The target is a HEAT repeat domain-containing protein from Nitrospirota.

Target sequence: MQDEEMKAMLIEYMGRGFLDNIIALFRQDASVYPFIADMLGDESIHVRLGTVALVEELVKDHGQELRAAVPGLIGLLKHENPTIRGDAASVLGTIRDPSAQKALTASLEDAHPGVREAAREALADIG

Starting minibinder sequence: MKKEEIKEIFEELGLEYNEERINKYSSFFDYFGAFLSKEKLIRYLRLYLEENEDPEEVLKIFQ

The predicted pose of the binder on its target:
């Protein structure tokens, strides 16, 4: 089983600024896409922003593979940290998978105004 | 990312700036500007500033 080893490596490398290497891996290996939610849920702002940049690059030509990340990203909409909830909503909007619409609609009622705004924009993007 | 765009980001985030500060963080904005529009970067950075409360700590993390 390599899931915990792969997750730890992705988080470590993203924190070290190896985004280009991670992009190359994601372009070659569809099995790693569910780890995007683990990376976006990391305590490090650097890892989280790097993950946002990863999704922005991948959506250009790997949008189908990004759908594998959607269930985990929906789970992050319930995270205790409102910054992570807001990032997850925004990333779901970037991916534009309609399966996120119900969960994003619930996020319109989030206690945090920044999360409510991110959910509104994401729903508009999904359309 | 052009200096003028970086100035706009600082203004939108409520951060004071001068030439030294913009130059200090220009590499960060150059790098992430290749992936994220100015508007998206502002949205993410706004949330991170709320999380940390110290603007210098947020920007320093990205050096």
């Amino acid at each position: 089983m390599q899931d915990e080893e792969m997750k730890a490596m992705l988080i470590e490398y993203m924190g070290r600024g190896f985004l280009d290497n991670i992009i190359a891996l994601f372009r070659q290996d569809a099995s790693v896409y569910p780890f995007i939610a683990d990376m976006l849920g990391d305590e490090s702002i650097h890892v989280r922003l790097g993950t946002v940049a990863l999704v922005e690059e991948l959506v250009k030509d790997h949008g189908q593979e990004l759908r594998a990340a959607v269930p985990g990203l929906i789970g992050l909409l319930k995270h205790e940290n409102p910054t992570i909830r807001g990032d997850a909503a925004s990333v779901l909007g970037t991916i534009r998978d309609p399966s996120a619409q119900k969960a994003l609609t619930a996020s319109l009622e989030d206690a945090h105004p920044g999360v409510r705004e991110a959910a509104r924009e994401a729903l508009a993007d999904i359309g | 990312m052009k200096k003028e765009e970086i100035k706009e980001i600082f203004e939108e985030l409520g951060l004071e700036y001068n030439e030294e500060r913009i130059n200090k963080y220009s590499s960060f904005f150059d790098y992430f500007g290749a992936f994220l529009s100015k508007e998206k970067l502002i949205r993410y950075l706004r949330l991170y500033l709320e999380e940390n409360e110290d603007p210098e700590e947020v920007l320093k993390i990205f050096q």

All structures and binding outcomes here are computed rather than measured.

Q: Is the Ile61→Lys mutant predicted to retain, exceed or fall short of the starting design's binding?

A: It roughly retains it, and the starting design stays. In a binder loop, Ile61 rests against target Ile45 and His46, whereas lysine only grazes His46. Contacts elsewhere both form and break, perhaps balancing out.

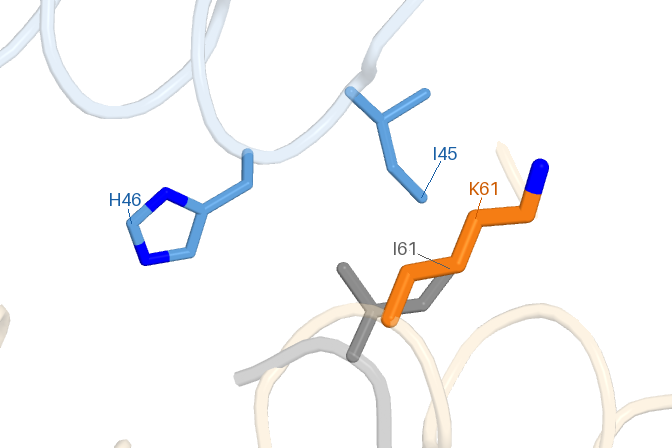
Ile61→Lys, with the old side chain in gray, the new one in orange, and target Ile45 and His46 in blue. Dashes in these pictures mark polar contacts in a single prediction; only those that persist from model to model count as bonds in the text.

Q: Does Leu41→Ile weaken predicted binding?

A: Yes, it does. Leu41, in binder helix 3, lightly touches target Leu49, while isoleucine makes no lasting target contact. So small a contact explains little, though isoleucine's branching near the backbone may suit the helix less well.

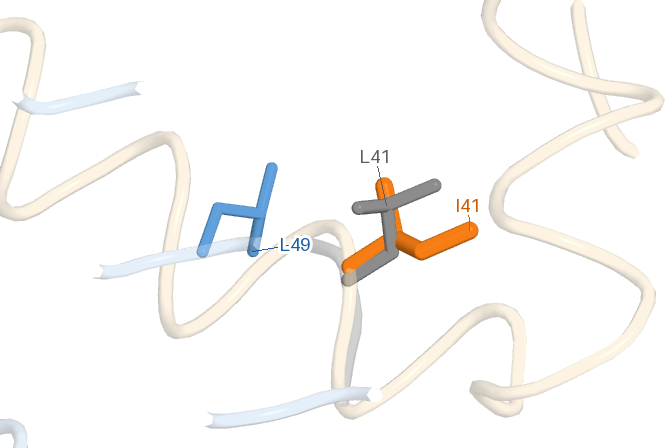
Leu41→Ile beside target Leu49.

Q: Does Tyr48→His enhance modelled binding to the target?

A: Yes, it enhances it, and the mutation is carried forward. In binder helix 3, histidine keeps tyrosine's contacts with target Ile45, Leu49, Thr83 and Asp87, including the hydrogen bond to Asp87, and adds target Arg48. The smaller ring may fit this partly charged patch better. Elsewhere, binder Lys60 gains a backbone hydrogen bond to target His46, and binder Phe62 reaches target Arg16 and Gly17.

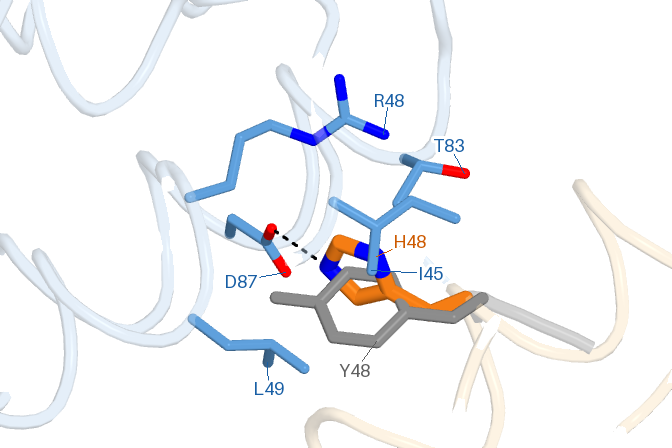
Tyr48→His among target Ile45, Arg48, Leu49, Thr83 and Asp87.

Q: In which direction does predicted affinity move with Lys40→Arg?

A: Downward. At this position in binder helix 3, both residues form a salt bridge with target Glu56, but only lysine also hydrogen-bonds to target Thr94. Its compact charged tip may serve the two partners better than arginine's broad one.

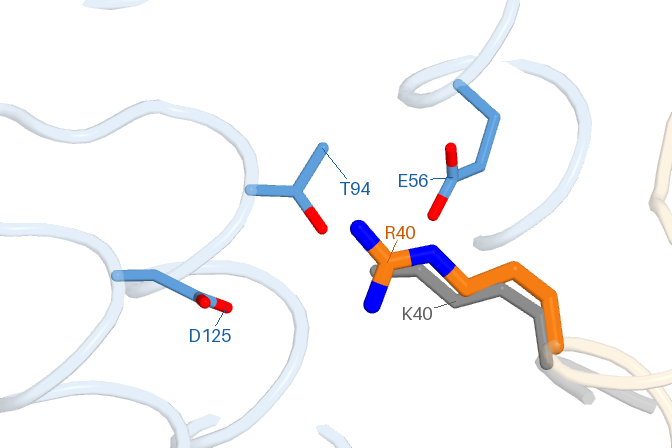
Lys40→Arg with target Glu56, Thr94 and Asp125.

Q: Would the Lys60→Ser mutant be expected to outcompete the best design so far for the target?

A: No, plausibly it would lose. Lys60, in a binder loop, makes a backbone hydrogen bond to target His46, while serine has no stable contact. Since serine has the same backbone atoms, the loop may have shifted.

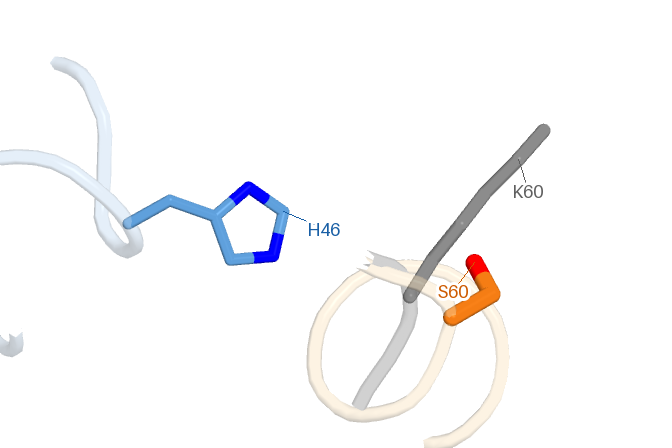
Lys60→Ser near target His46.

Q: Is Tyr44→Lys a gain, a loss or neutral for predicted binding?

A: A large loss. Tyr44, in binder helix 3, lies against target Val52, Asp87 and Ser90. Lysine forms a salt bridge with Asp87 and a hydrogen bond to Ser90, but binder His48 loses contact with target Arg48 and Leu49. The new polar bonds apparently cannot replace the ring's packing.

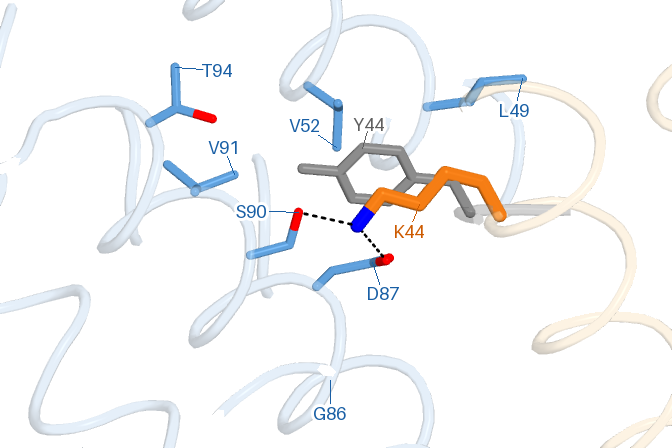
Tyr44→Lys with target Leu49, Val52, Asp87 and Ser90.

Q: Does the Ile61→Arg mutant retain, exceed or fall short of the computed binding of the best design so far?

A: It falls far short. Binder Ile61 now has no steady hold on the target, and arginine only brushes target Ile45 and His46. The harm may be indirect, as binder His48 loses packing against target Arg48, Leu49 and Asp87. Charge alone is a poor explanation, because the starting design tolerates lysine here.

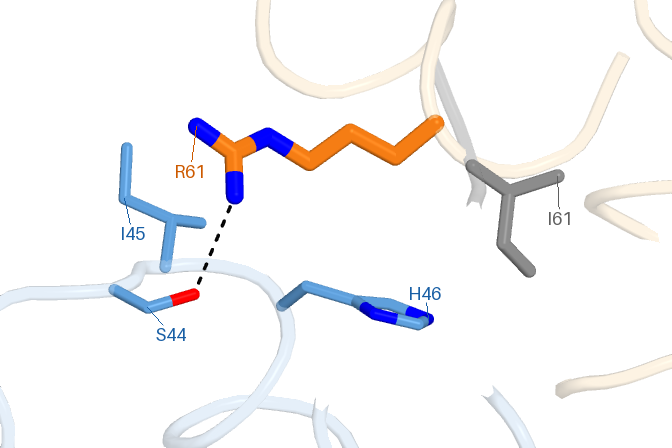
Ile61→Arg near target Ser44, Ile45 and His46.

Q: Is Tyr31→Asp predicted to weaken binding?

A: Yes, greatly. Tyr31, in binder helix 2, covers target Gly17 and Leu19 and hydrogen-bonds to the Gly17 backbone. Aspartate keeps none of this, probably being too short and too polar. Binder Lys60 and Phe62 also lose contacts.

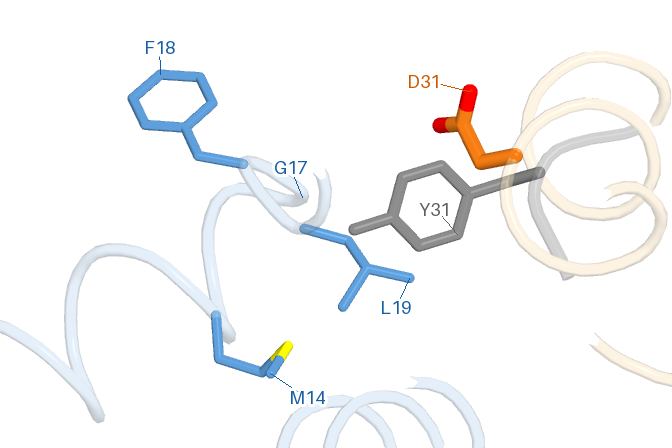
Tyr31→Asp with target Met14, Gly17, Phe18 and Leu19.

Q: Does Asn52→Val enhance predicted binding?

A: Yes, it does, and it joins His48 in the best design so far. In a binder loop, Asn52 sits against target Ile45, which valine only skims, so the direct contact does not explain the gain. Neighbors may settle differently, since binder Tyr44 now reaches target Val91, although some other contacts disappear.

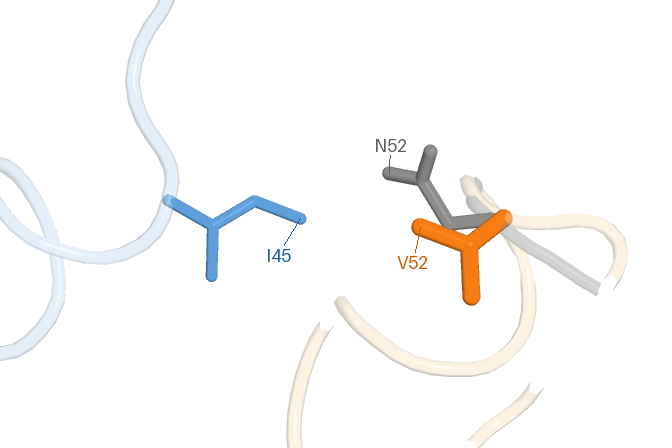
Asn52→Val beside target Ile45.

Q: Which way does modelled affinity move with Tyr44→Phe?

A: Sharply downward. Without its hydroxyl, the binder's ring leaves target Ser90 and Val91 and meets target Ile45, Arg48 and Leu49 instead. Binder Leu47 also loses its backbone hydrogen bond to target Thr83. The hydroxyl may help keep the ring in position.

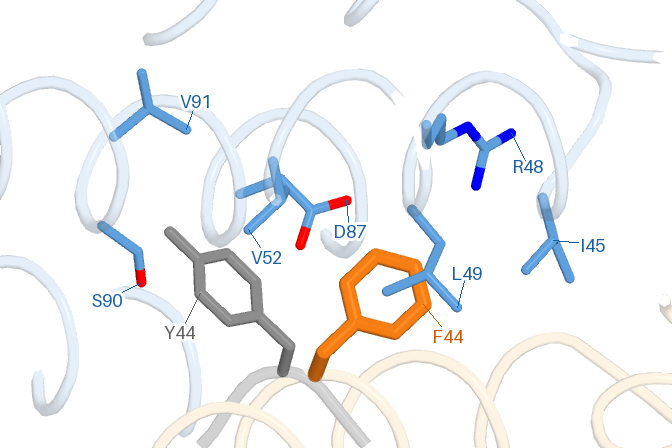
Tyr44→Phe among target Ile45, Arg48, Leu49, Ser90 and Val91.

Q: Would the binder's Val52→Met mutant be expected to outcompete the best design so far?

A: No, plausibly it would lose by a wide margin. Methionine gives up valine's faint touch on target Ile45, and binder Lys40 loses its hydrogen bond to target Thr94. Other hydrogen bonds appear, however, and the contacts leave the size of the drop unexplained.

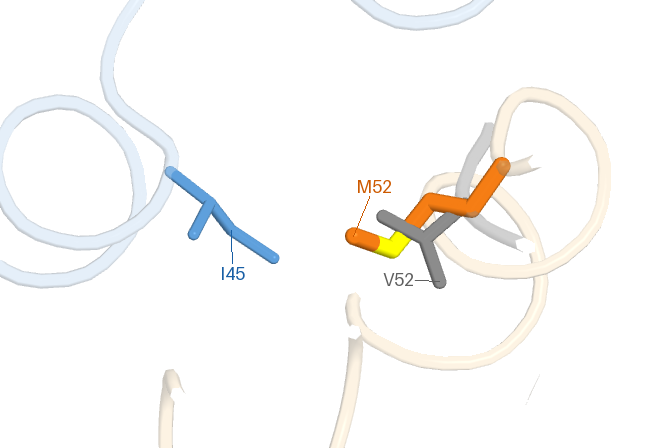
Binder Val52→Met near target Ile45.

Q: Does Leu47→Thr count as a gain, a loss or neutral for computed binding?

A: A large loss. Leu47, in binder helix 3, spans target Thr83, Gly86 and Gly114. Threonine keeps the packing and backbone hydrogen bond at Thr83 but reaches neither glycine. Glycines leave room on a surface, which the longer, nonpolar leucine probably fills better.

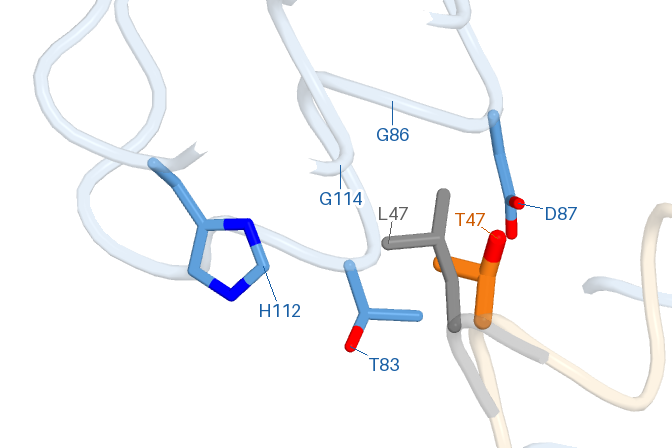
Leu47→Thr with target Thr83, Gly86 and Gly114.

Q: Is the Phe35→Tyr mutant predicted to retain, exceed or fall short of the binding of the best design so far?

A: It exceeds it, and the mutation is kept. In binder helix 2, the ring still lies against target Leu19, Ile23, Ala53 and Glu57, while the added hydroxyl hydrogen-bonds to target Asp20. The gain plausibly comes from adding a polar bond while preserving the ring's fit. Binder Tyr31 also gains hydrogen bonds to the target backbone at Gly17 and Leu19.

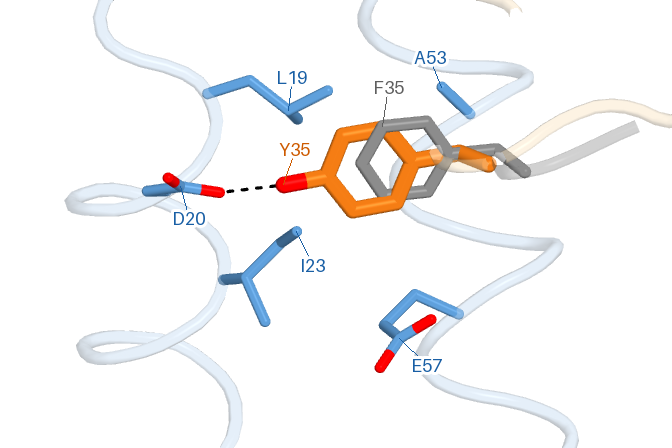
Phe35→Tyr among target Leu19, Asp20, Ile23, Ala53 and Glu57.

Q: With binder Tyr35 in place, does Tyr44→Phe weaken predicted binding?

A: Yes, and again severely. The ring once more trades target Ser90 and Val91 for Ile45, Arg48 and Leu49, while binder His48 loses those last two partners. Phenylalanine may be intruding on space that the histidine uses.

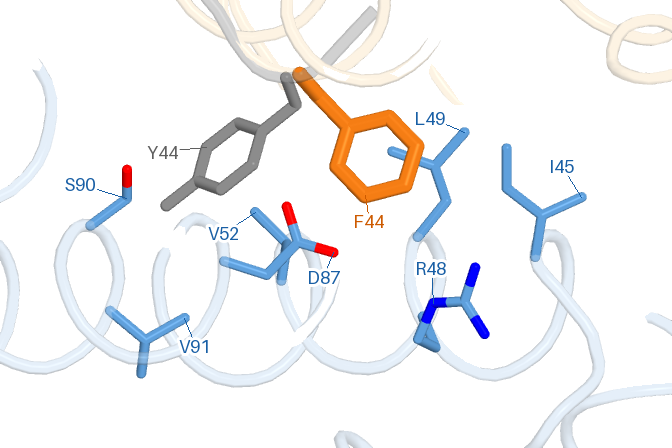
Tyr44→Phe with target Arg48, Leu49, Asp87, Ser90 and Val91.

Q: Does Tyr35→Trp enhance computed binding?

A: No, it reduces it. Tryptophan touches target Leu19, Asp20, Ile23 and Glu57, but lacks tyrosine's hydrogen bond to Asp20 and its contact with target Ala53. The larger ring seems unable to place its donor where the hydroxyl sits.

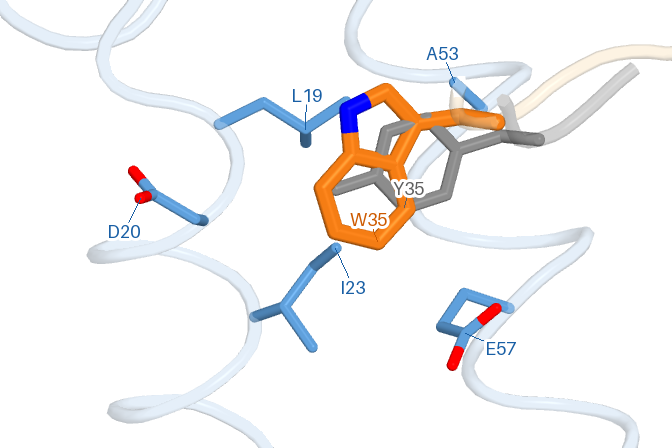
Tyr35→Trp among target Leu19, Asp20, Ile23, Ala53 and Glu57.

Q: In which direction is affinity expected to move with Leu47→Trp?

A: Downward. Tryptophan keeps leucine's contacts with target Gly86 and Gly114, reaches target Ala118 and hydrogen-bonds to target Asp87. However, the backbone hydrogen bond to target Thr83 goes, as does binder Lys40's bond to target Thr94. The bulk may nudge helix 3 out of position.

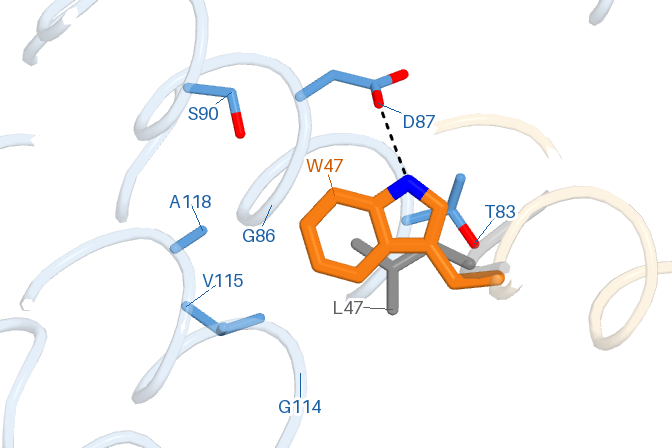
Leu47→Trp with target Thr83, Gly86, Asp87, Gly114 and Ala118.

Q: Would the Tyr44→Trp mutant be predicted to outcompete the best design so far?

A: No, plausibly it would lose heavily. Tryptophan hydrogen-bonds to target Asp87 but abandons target Val52, Ser90 and Val91 for Ile45 and Leu49. As with lysine and phenylalanine here, binder His48 loses target Leu49, suggesting that tyrosine best lets the two positions fit together.

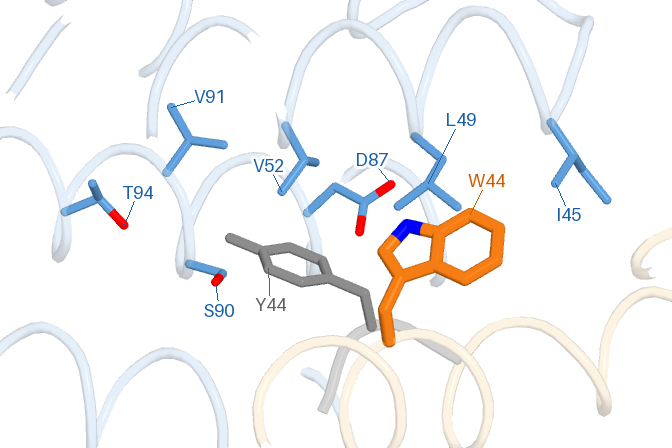
Tyr44→Trp among target Ile45, Leu49, Val52, Asp87 and Ser90.

Q: Is His48→Gln a gain, a loss or neutral for modelled binding?

A: Neutral, so histidine stays. Glutamine preserves the hydrogen bond to target Asp87 and the contacts with target Ile45 and Thr83, though not those with Arg48 and Leu49. A ring appears dispensable if a modestly sized polar group makes the bond.

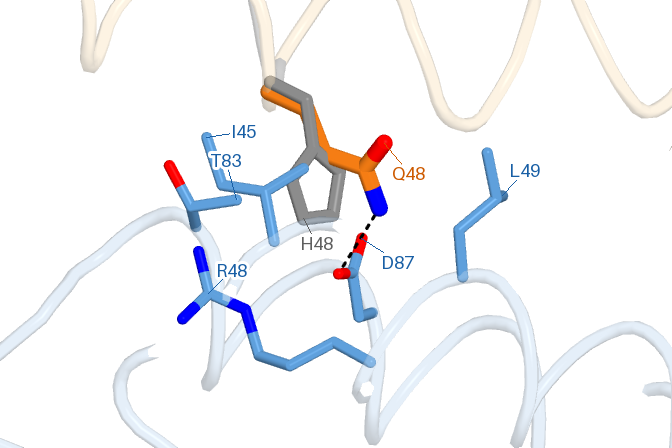
His48→Gln with target Ile45, Arg48, Leu49, Thr83 and Asp87.

Q: Does the His48→Arg mutant retain, exceed or fall short of the predicted binding of the best design so far?

A: It falls short. The binder's new arginine replaces histidine's hydrogen bond to target Asp87 with a salt bridge, but lies close to the target's own Arg48. Repulsion between the positive charges may outweigh that bridge. Binder Lys40 also loses its bond to target Thr94.

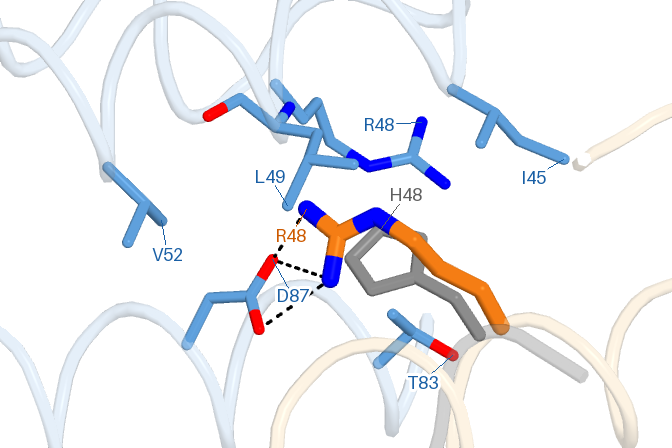
Binder His48→Arg with target Ile45, Arg48, Leu49, Thr83 and Asp87.

The best design overall carries Phe35→Tyr, Tyr48→His and Asn52→Val. It is predicted to bind far better than the starting design, and its interface is modelled with confidence.

Final sequence: MKKEEIKEIFEELGLEYNEERINKYSSFFDYFGAYLSKEKLIRYLRLHLEEVEDPEEVLKIFQ

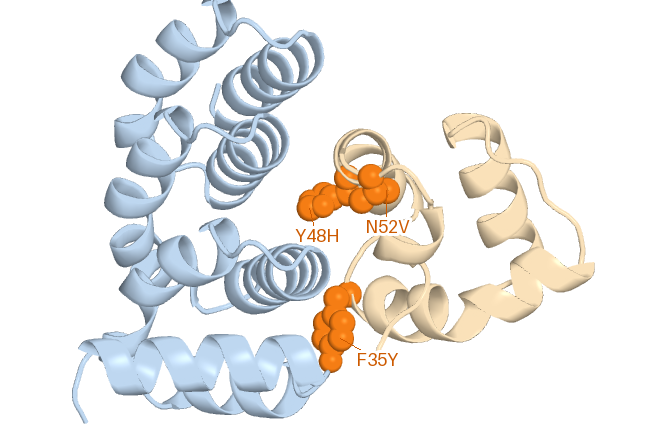
The final complex, with the target in pale blue, the binder in pale orange and the side chains that differ from the start as orange spheres.

For this target, the predictions favor aromatic side chains along binder helix 2. Phe28 and Phe32 cover target Leu49, while tyrosines at 31 and 35 pack around target Leu19 and hydrogen-bond to the target backbone and Asp20, respectively. On binder helix 3, they favor lysine at 40 for target Glu56 and Thr94, tyrosine at 44 against target Ser90 and Val91, leucine at 47 over the target's glycines, and histidine or glutamine at 48 for target Asp87. Binder Arg43, Glu50 and Glu51 supply further polar contacts, though their importance is untested. In the binder's loops, valine at 52 and lysine at 60 are preferred, for less certain reasons.

The predictions weigh most strongly against replacing binder Tyr44, putting short polar residues at 31 or 47, or placing methionine at 52 or arginine at 61. They also disfavor tryptophan at 35 or 47, arginine at 40 or 48, and isoleucine at 41. On this surface, a new hydrogen bond or salt bridge appears to help only when the existing fit survives.